Engineer: The starting design is a 64-residue minibinder against a STAS/SEC14 domain-containing protein from Bacteroidota. How does it sit?

Target: MMYQILDLPPNMIGFKAEWKVTKKDFEEVVIPCVEKHVEKMGQINYMLVLKTSVKNFTFFAWIKDALMGLKHLTKWNRAAIVSDSKLVKFFTMIFSILIPGEFRAFSHSDLKLAITWVSKGILI

Starting design: MFLFMLKAFIKLLKRSGQHPLLAELMADEDDADDDEELSEEQSRIFDSVLGIVLYVIYHYHHHR

The two are predicted to dock like this:
């Protein structure tokens, strides 16, 4: 399930992924919030907190994720991926080279740093 | 698109066999051994979407 993280700086959006993640989660939660954010801000300051593994994402969830990313390919400004996984951290570096914008991985213990970096572009 | 490409990356790693470095990365991730079976139709759709994603990324870097 994907749900929006509340109490974030107003210039960013964030989501937490827990247990099983489906097409419905993207259609009803993630995509509408991203569309509103782009409409208001013209760019995407994004945080994804991964509390589940990729095996818990359905096939159609992956497809929806791909389509959302392609629609806004040039709009990604800063995106933080919060996970303790070495694979996720390594892949985030590769992804950051390929896609416009700044992408960084953070451990769950560094959640506050991730929020600060996404909203302000400053690491403490 | 991040999650889609991460899944594609995991599929690539599984196909290339276990390089010692890659095995270390995947050892901490249950998904590294997830061989979730897609239907033949789903696999073709996945590959088609991957091709589109890679083409758009390529085009962006060469026409920017």
């Amino acid at each position: 399930m994907m749900y929006q993280i509340l109490d974030l700086p107003p210039n960013m959006i964030g989501f937490k992924a827990e247990w099983k993640v489906t097409k419905k989660d993207f259609e009803e939660v993630v995509i509408p919030c991203v569309e509103k954010h782009v409409e208001k801000m013209g760019q995407i300051n994004y945080m994804l907190v991964l509390k589940t593994s990729v095996k818990n994402f359905t096939f159609f969830a992956w497809i929806k994720d791909a389509l959302m990313g392609l629609k806004h390919l040039t709009k990604w400004n800063r995106a933080a991926i919060v996970s303790d996984s070495k694979l996720v951290k390594f892949f985030t570096m590769i992804f950051s080279i390929l896609i416009p914008g700044e992408f960084r991985a953070f451990s769950h213990s560094d959640l506050k740093l991730a929020i600060t970096w996404v909203s302000k572009g400053i690491l403490i | 698109m991040f999650l889609f490409m991460l899944k594609a990356f995991i599929k690539l790693l599984k196909r290339s066999g276990q390089h010692p470095l890659l095995a270390e990365l995947m050892a901490d991730e249950d998904d590294a051994d997830d061989d979730e079976e897609l239907s033949e139709e789903q696999s073709r759709i996945f590959d088609s979407v991957l091709g589109i994603v890679l083409y758009v990324i390529y085009h962006y870097h060469h026409h920017r």

Analyst: The binder's first helix lies against a hydrophobic surface including target Phe57, Phe91 and Phe95, with its opening backbone hydrogen-bonded to target Asp65. Its second helix and the following loop pass target Lys86 and Leu87, and its third runs from target Phe59 to Pro100. Every structure and outcome here is a computed prediction, with nothing measured in a lab.

Engineer: Take binder swaps L3I, L6M and L38M. Leu3 touches target Leu48, Phe57 and Asp65; Leu6, target Val54 and Phe91; Leu38, target Phe59 and Trp62.

Analyst: Predicted binding is about unchanged, so the start remains the parent, the design to beat. Ile3 loses target Leu48, Met6 adds target Leu87 and Val88, and Met38 keeps the same partners. Gains and losses may cancel.

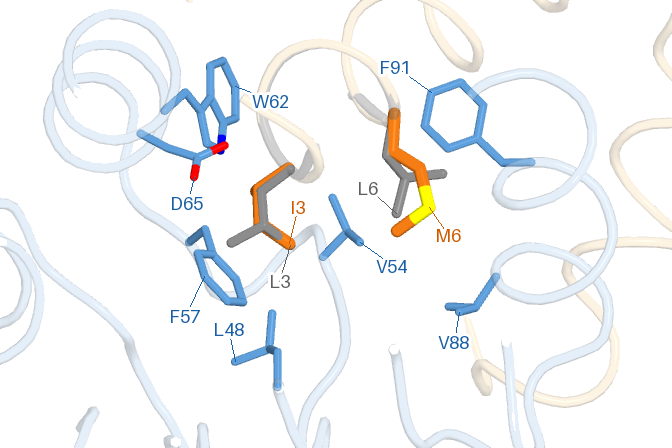
L3I and L6M near target Phe57 and Phe91, with old side chains gray, new ones orange and target residues blue. These views use one predicted model apiece and draw its polar contacts as dashes; only those that persist from model to model count as bonds in the text.

Engineer: What about F2Y, L6M and M26R? Phe2 rests against target Ile81, Phe91, Thr92 and Phe95, Leu6 is as before, and Met26 has no steady partner.

Analyst: This design is predicted to strengthen binding and becomes the parent. Tyr2 keeps the ring contacts and hydrogen-bonds to target Thr92, Met6 again reaches further, and Arg26 meets target Leu87. A hydroxyl plausibly suits that polar spot among hydrophobic residues, though the swaps share the credit.

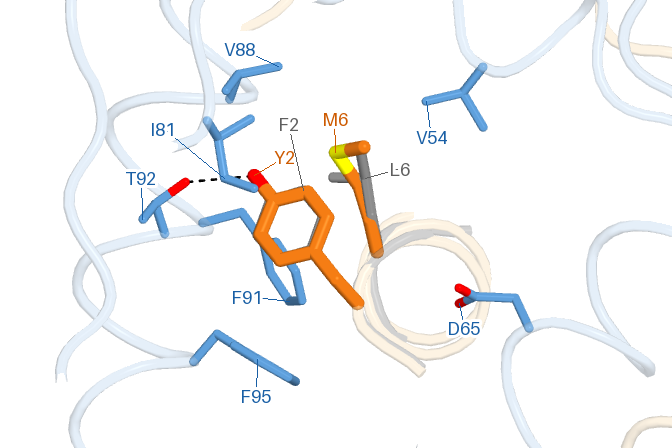
F2Y and L6M with target Val88, Phe91 and Thr92.

Engineer: And D30E, V53M and H61W? Asp30 has no lasting contact, Val53 touches target Leu70, and His61 hydrogen-bonds to the backbone of target Leu98.

Analyst: Binding is predicted to strengthen, and all three carry forward. Glu30 grazes target Lys55, Met53 adds target Ala66, and Trp61 keeps the hydrogen bond while covering target Pro100. The larger side chains probably bury more nonpolar surface.

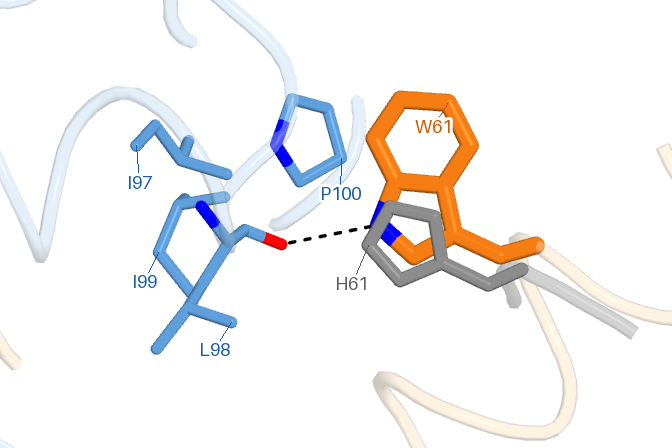
H61W beside target Leu98 and Pro100.

Engineer: Consider Y2F, L3F, F46Y and Y60R. Tyr2 bonds to target Thr92, Leu3 meets target Leu48 and Phe57, Phe46 meets target Phe59 and Trp62, and Tyr60 meets target Thr74 and Pro100.

Analyst: They are predicted to weaken binding sharply. Phe2 loses the Thr92 bond, Arg60 leaves target Thr74, and Tyr46 keeps its partners. Phe3 adds target Leu50 and Val54, but its ring may crowd the site.

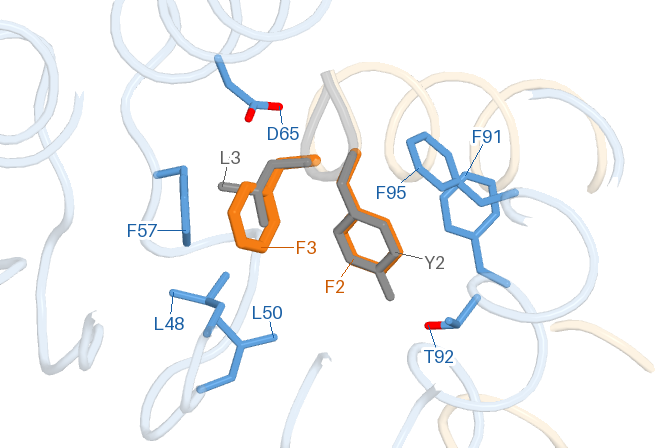
Y2F and L3F among target Leu48, Phe57 and Thr92.

Engineer: How about D35E, L38M and R64Q? Asp35 brushes target Lys55, Leu38 lies on target Phe59 and Trp62, and Arg64 has no steady partner.

Analyst: Stronger predicted binding makes this the new parent. Glu35 settles against target Lys55, perhaps because the longer acid reaches that positive side chain more easily. Met38 keeps the same neighbors, and Gln64 stays free.

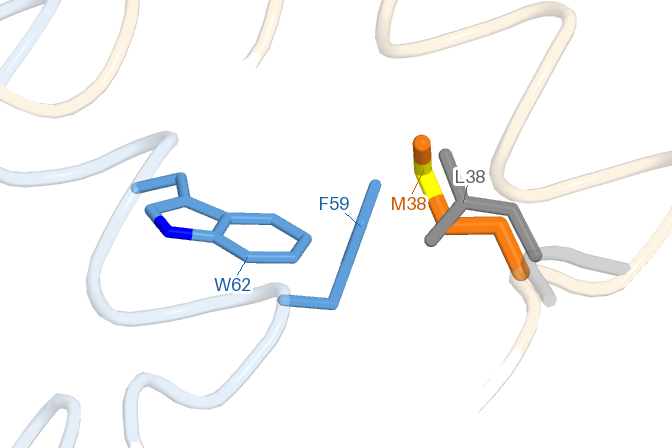
L38M against target Phe59 and Trp62.

Engineer: Next, F4H, R26E and M53R. Phe4 covers target Trp62, Ile63 and Ala66, Arg26 touches target Leu87, and Met53 spans target Ala66 and Leu70.

Analyst: Predicted binding weakens greatly, with no reliable placement of the binder. Putting polar or charged groups against these hydrophobic residues is a plausible cause.

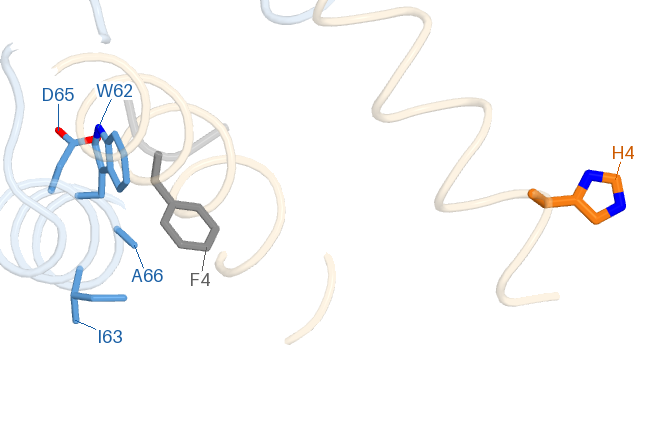
F4H, laid onto the parent's pose, near target Trp62, Ile63 and Ala66.

Engineer: And F4W, M5F and M53L? Phe4 and Met53 sit as just described, and Met5 touches target Phe91 and Phe95.

Analyst: These are predicted to weaken binding severely, and the pose is uncertain. All remain hydrophobic, so size or shape may be the problem.

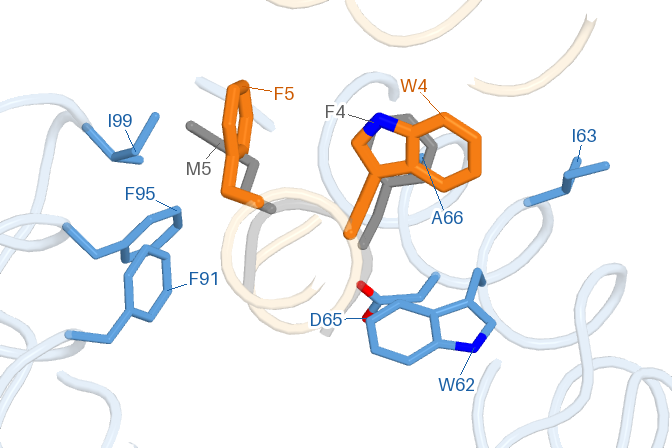
F4W and M5F near target Trp62, Phe91 and Phe95.

Engineer: What of L3F, D31M and M53P? Leu3 meets target Leu48 and Phe57, Asp31 has a backbone hydrogen bond with target Lys55, and Met53 touches target Ala66 and Leu70.

Analyst: A large weakening is predicted. Phe3 again gains neighbors, Met31 trades its bond for contact with target Leu87, and Pro53 loses target Ala66. Proline lacks a backbone NH and may distort the third helix.

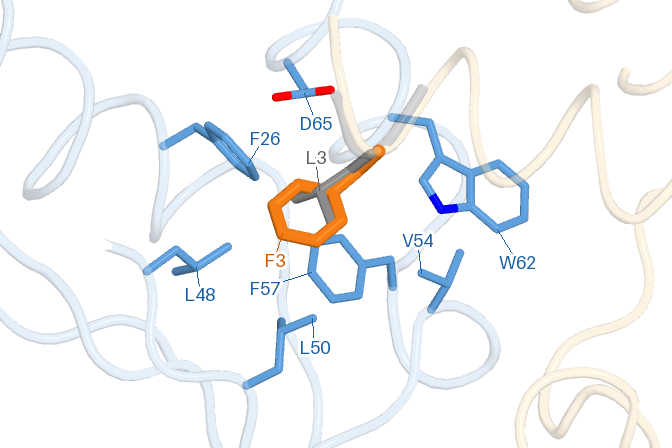
L3F among target Leu48, Leu50 and Phe57.

Engineer: Take L3V, D28T and M38Q. Leu3 is as before, Asp28 bonds to the backbone of target Lys86, and Met38 lies on target Phe59 and Trp62.

Analyst: Binding is predicted to weaken markedly. Val3 misses target Leu48, Thr28 loses its bond and only skims target Ser85, and Gln38 leaves target Phe59. Several small footholds go together, which may explain the drop.

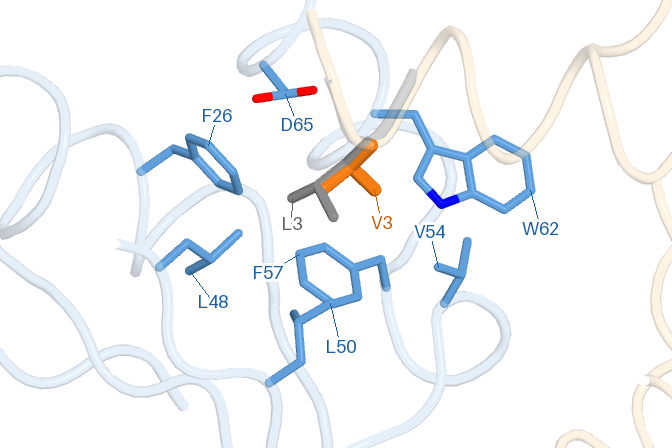
L3V near target Leu48 and Phe57.

Engineer: Now M5I, M53Y and Y60W. Met5 touches target Phe91 and Phe95; Met53, target Ala66 and Leu70; Tyr60, target Thr74 and Pro100.

Analyst: The combination is predicted to weaken binding. Ile5 keeps its partners and Tyr53 adds hydrogen bonds to the target backbone, but Trp60 loses target Thr74. Binder Met1 and Phe4 also lose some packing, so the larger rings may shift the fit.

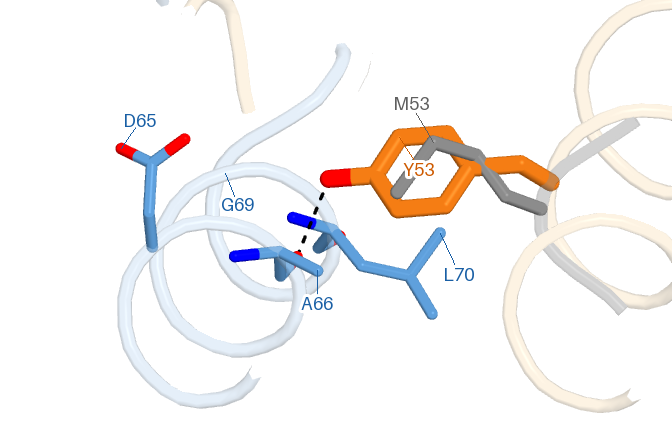
M53Y beside target Ala66 and Leu70.

Engineer: What about M6G, I45M and I57M? Met6 spans target Val54, Leu87, Val88 and Phe91, Ile45 touches target Phe59, and Ile57 meets target Leu73 and Ile99.

Analyst: Predicted binding is far weaker, without a trustworthy pose. Glycine removes a well-packed side chain and destabilizes helices, making it the likeliest suspect.

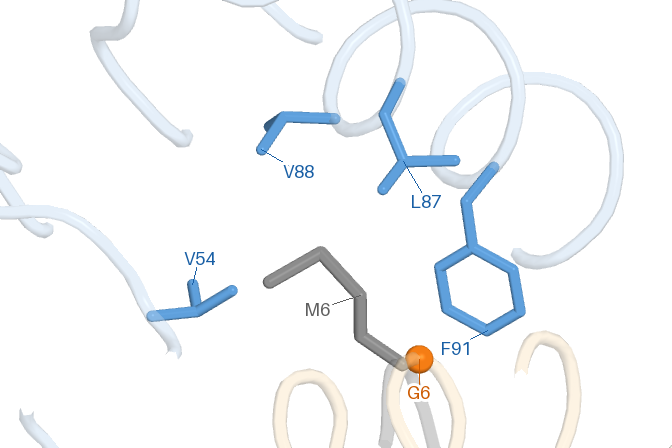
M6G with target Val54, Leu87, Val88 and Phe91.

Engineer: And M5F, Q42Y and I57L? Met5 and Ile57 have the partners already named, and Gln42 touches target Phe59.

Analyst: This is predicted to weaken binding substantially. All three keep their partners, so their own contacts don't explain it. Elsewhere, binder Met6 and Arg26 leave target Leu87, and binder Leu25 loses its backbone bond there.

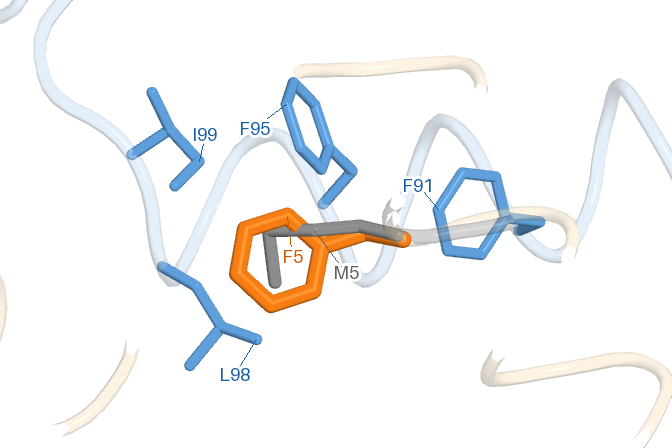
M5F against target Phe91 and Phe95.

Engineer: Consider Y2F, M6L and M38E. Tyr2 bonds to target Thr92, Met6 reaches target Val88, and Met38 covers target Phe59 and Trp62.

Analyst: Weaker binding is predicted. Phe2 loses the bond while gaining target Val88, Leu6 loses that residue, and Glu38 hardly reaches the aromatic pair. A carboxylate probably suits those rings poorly.

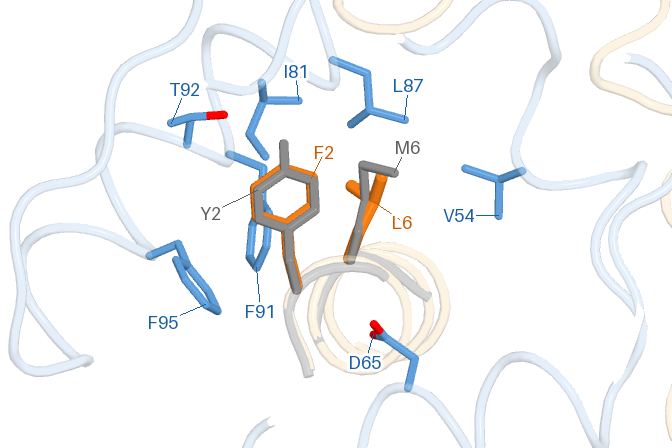
Y2F and M6L near target Val54, Phe91 and Thr92.

Engineer: Next, L25F, I45L and I57P. Leu25 touches target Leu87 and Phe90, with a backbone bond to the former. Ile45 meets target Phe59, and Ile57 meets target Leu73 and Ile99.

Analyst: They are predicted to weaken binding greatly, leaving the binder's placement in doubt. Proline may break the third helix, and Phe25 may be too bulky.

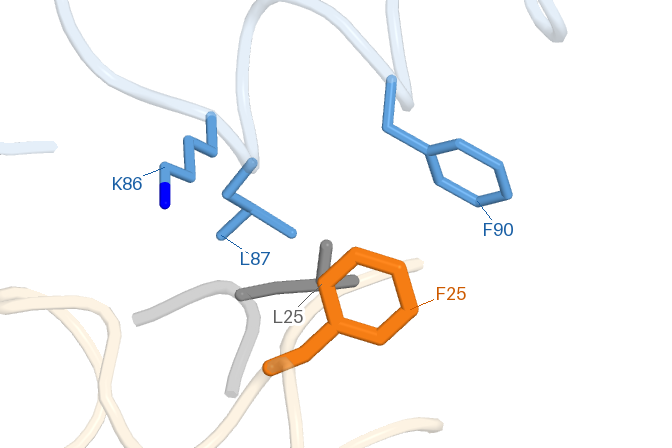
L25F near target Lys86, Leu87 and Phe90.

Engineer: What of M1F, L25Q and E35Y? Met1 nestles among target Gly69, Leu70, Leu73, Phe95 and Ile99, Leu25 is as before, and Glu35 touches target Lys55.

Analyst: Predicted binding weakens steeply, and no dependable pose emerges. A rigid ring may not fit where flexible methionine does, while the other swaps remove a hydrophobic side chain and a complementary charge.

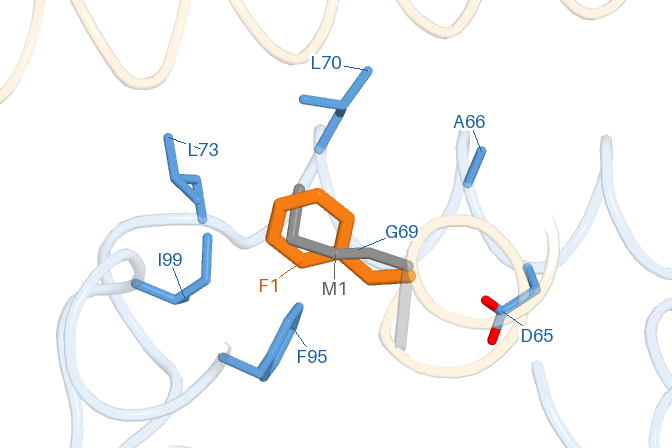
M1F among target Gly69, Leu70, Phe95 and Ile99.

Engineer: How about L3I, K11L, P20A and L21F? Leu3 touches target Leu48, Phe57 and Asp65; the others have no steady target contact.

Analyst: Together they are predicted to strengthen binding, giving a new parent. Phe21 reaches target Phe90, while Ile3 gives up target Leu48. Leu11 and Ala20 stay off the target. The added aromatic contact may help, and alanine may steady the second helix.

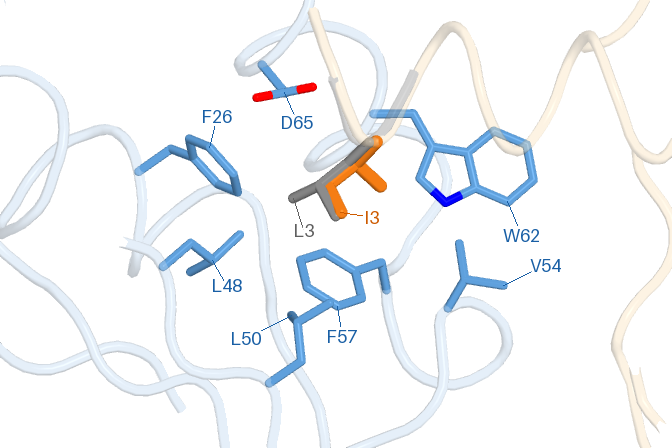
L3I near target Leu48, Phe57 and Asp65.

Engineer: And M6L, M53V and W61H? Met6 reaches target Val88, Met53 touches target Ala66 and Leu70, and Trp61 covers target Pro100.

Analyst: These returns to the starting residues are predicted to weaken binding. Contacts with target Val88, Ala66 and Pro100 disappear at those positions, suggesting that the longer reach matters.

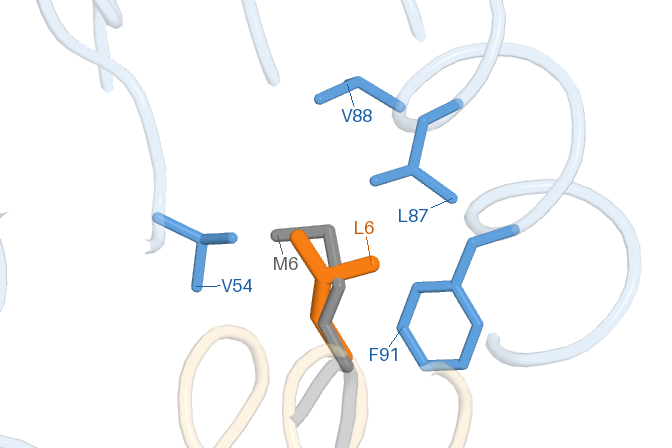
M6L with target Val54, Leu87, Val88 and Phe91.

Engineer: Take Y2H, M6L and E29D. Tyr2 both packs against and bonds to target Thr92, Met6 is as before, and Glu29 bonds to target Ser53.

Analyst: Binding is predicted to weaken, so the parent stays. His2 keeps the Thr92 bond but not that packing, Leu6 misses target Val88, and Asp29 loses its bond. Each replacement seems to fall a little short.

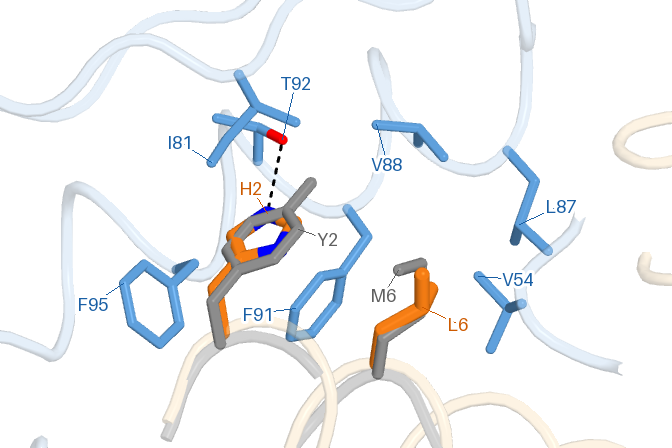
Y2H and M6L near target Val88, Phe91 and Thr92.

Engineer: Which design is best overall?

Analyst: The one that adds L3I, K11L, P20A and L21F to the earlier gains. It is predicted to bind far more strongly than the start, with a confidently modelled interface.

Final design: MYIFMMKAFILLLKRSGQHAFLAELRADEEDADDEEEMSEEQSRIFDSVLGIMLYVIYHYWHHQ

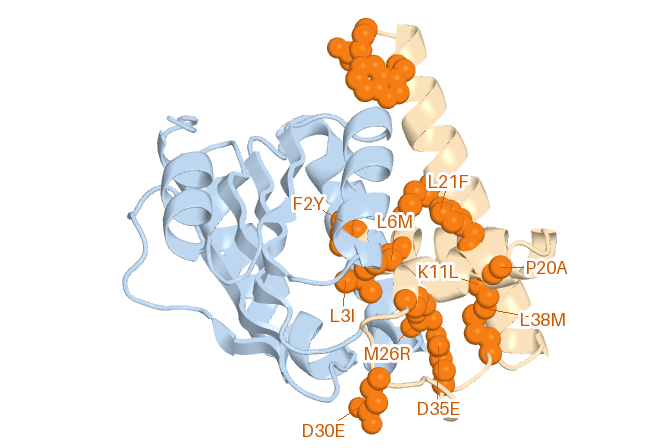
The final complex, with the target pale blue, the binder pale orange and side chains that differ from the start as orange spheres.

Engineer: What does this target want from a binder?

Analyst: The predictions favor a helix whose opening backbone bonds to target Asp65, with closely fitted hydrophobic side chains: Met1, Tyr2, leucine or isoleucine at 3, Phe4, Met5, Met6 and Phe9. Tyr2 also supplies a hydroxyl for target Thr92. Binder Phe21 and Leu25 cover target Phe90, and glutamates at 29 and 35 reach target Ser53 and Lys55. Binder Met38, Ile45 and Phe46 cover target Phe59, while Met53, Ile57, Tyr60 and Trp61 line the stretch from target Ala66 to Pro100.

The predictions disfavor proline or glycine within the contacting helices, polar replacements at binder positions 4, 25 and 38, charge at 53, and bulkier rings at 1, 3, 4 and 5. Because the swaps come in groups, each single-position preference remains an inference.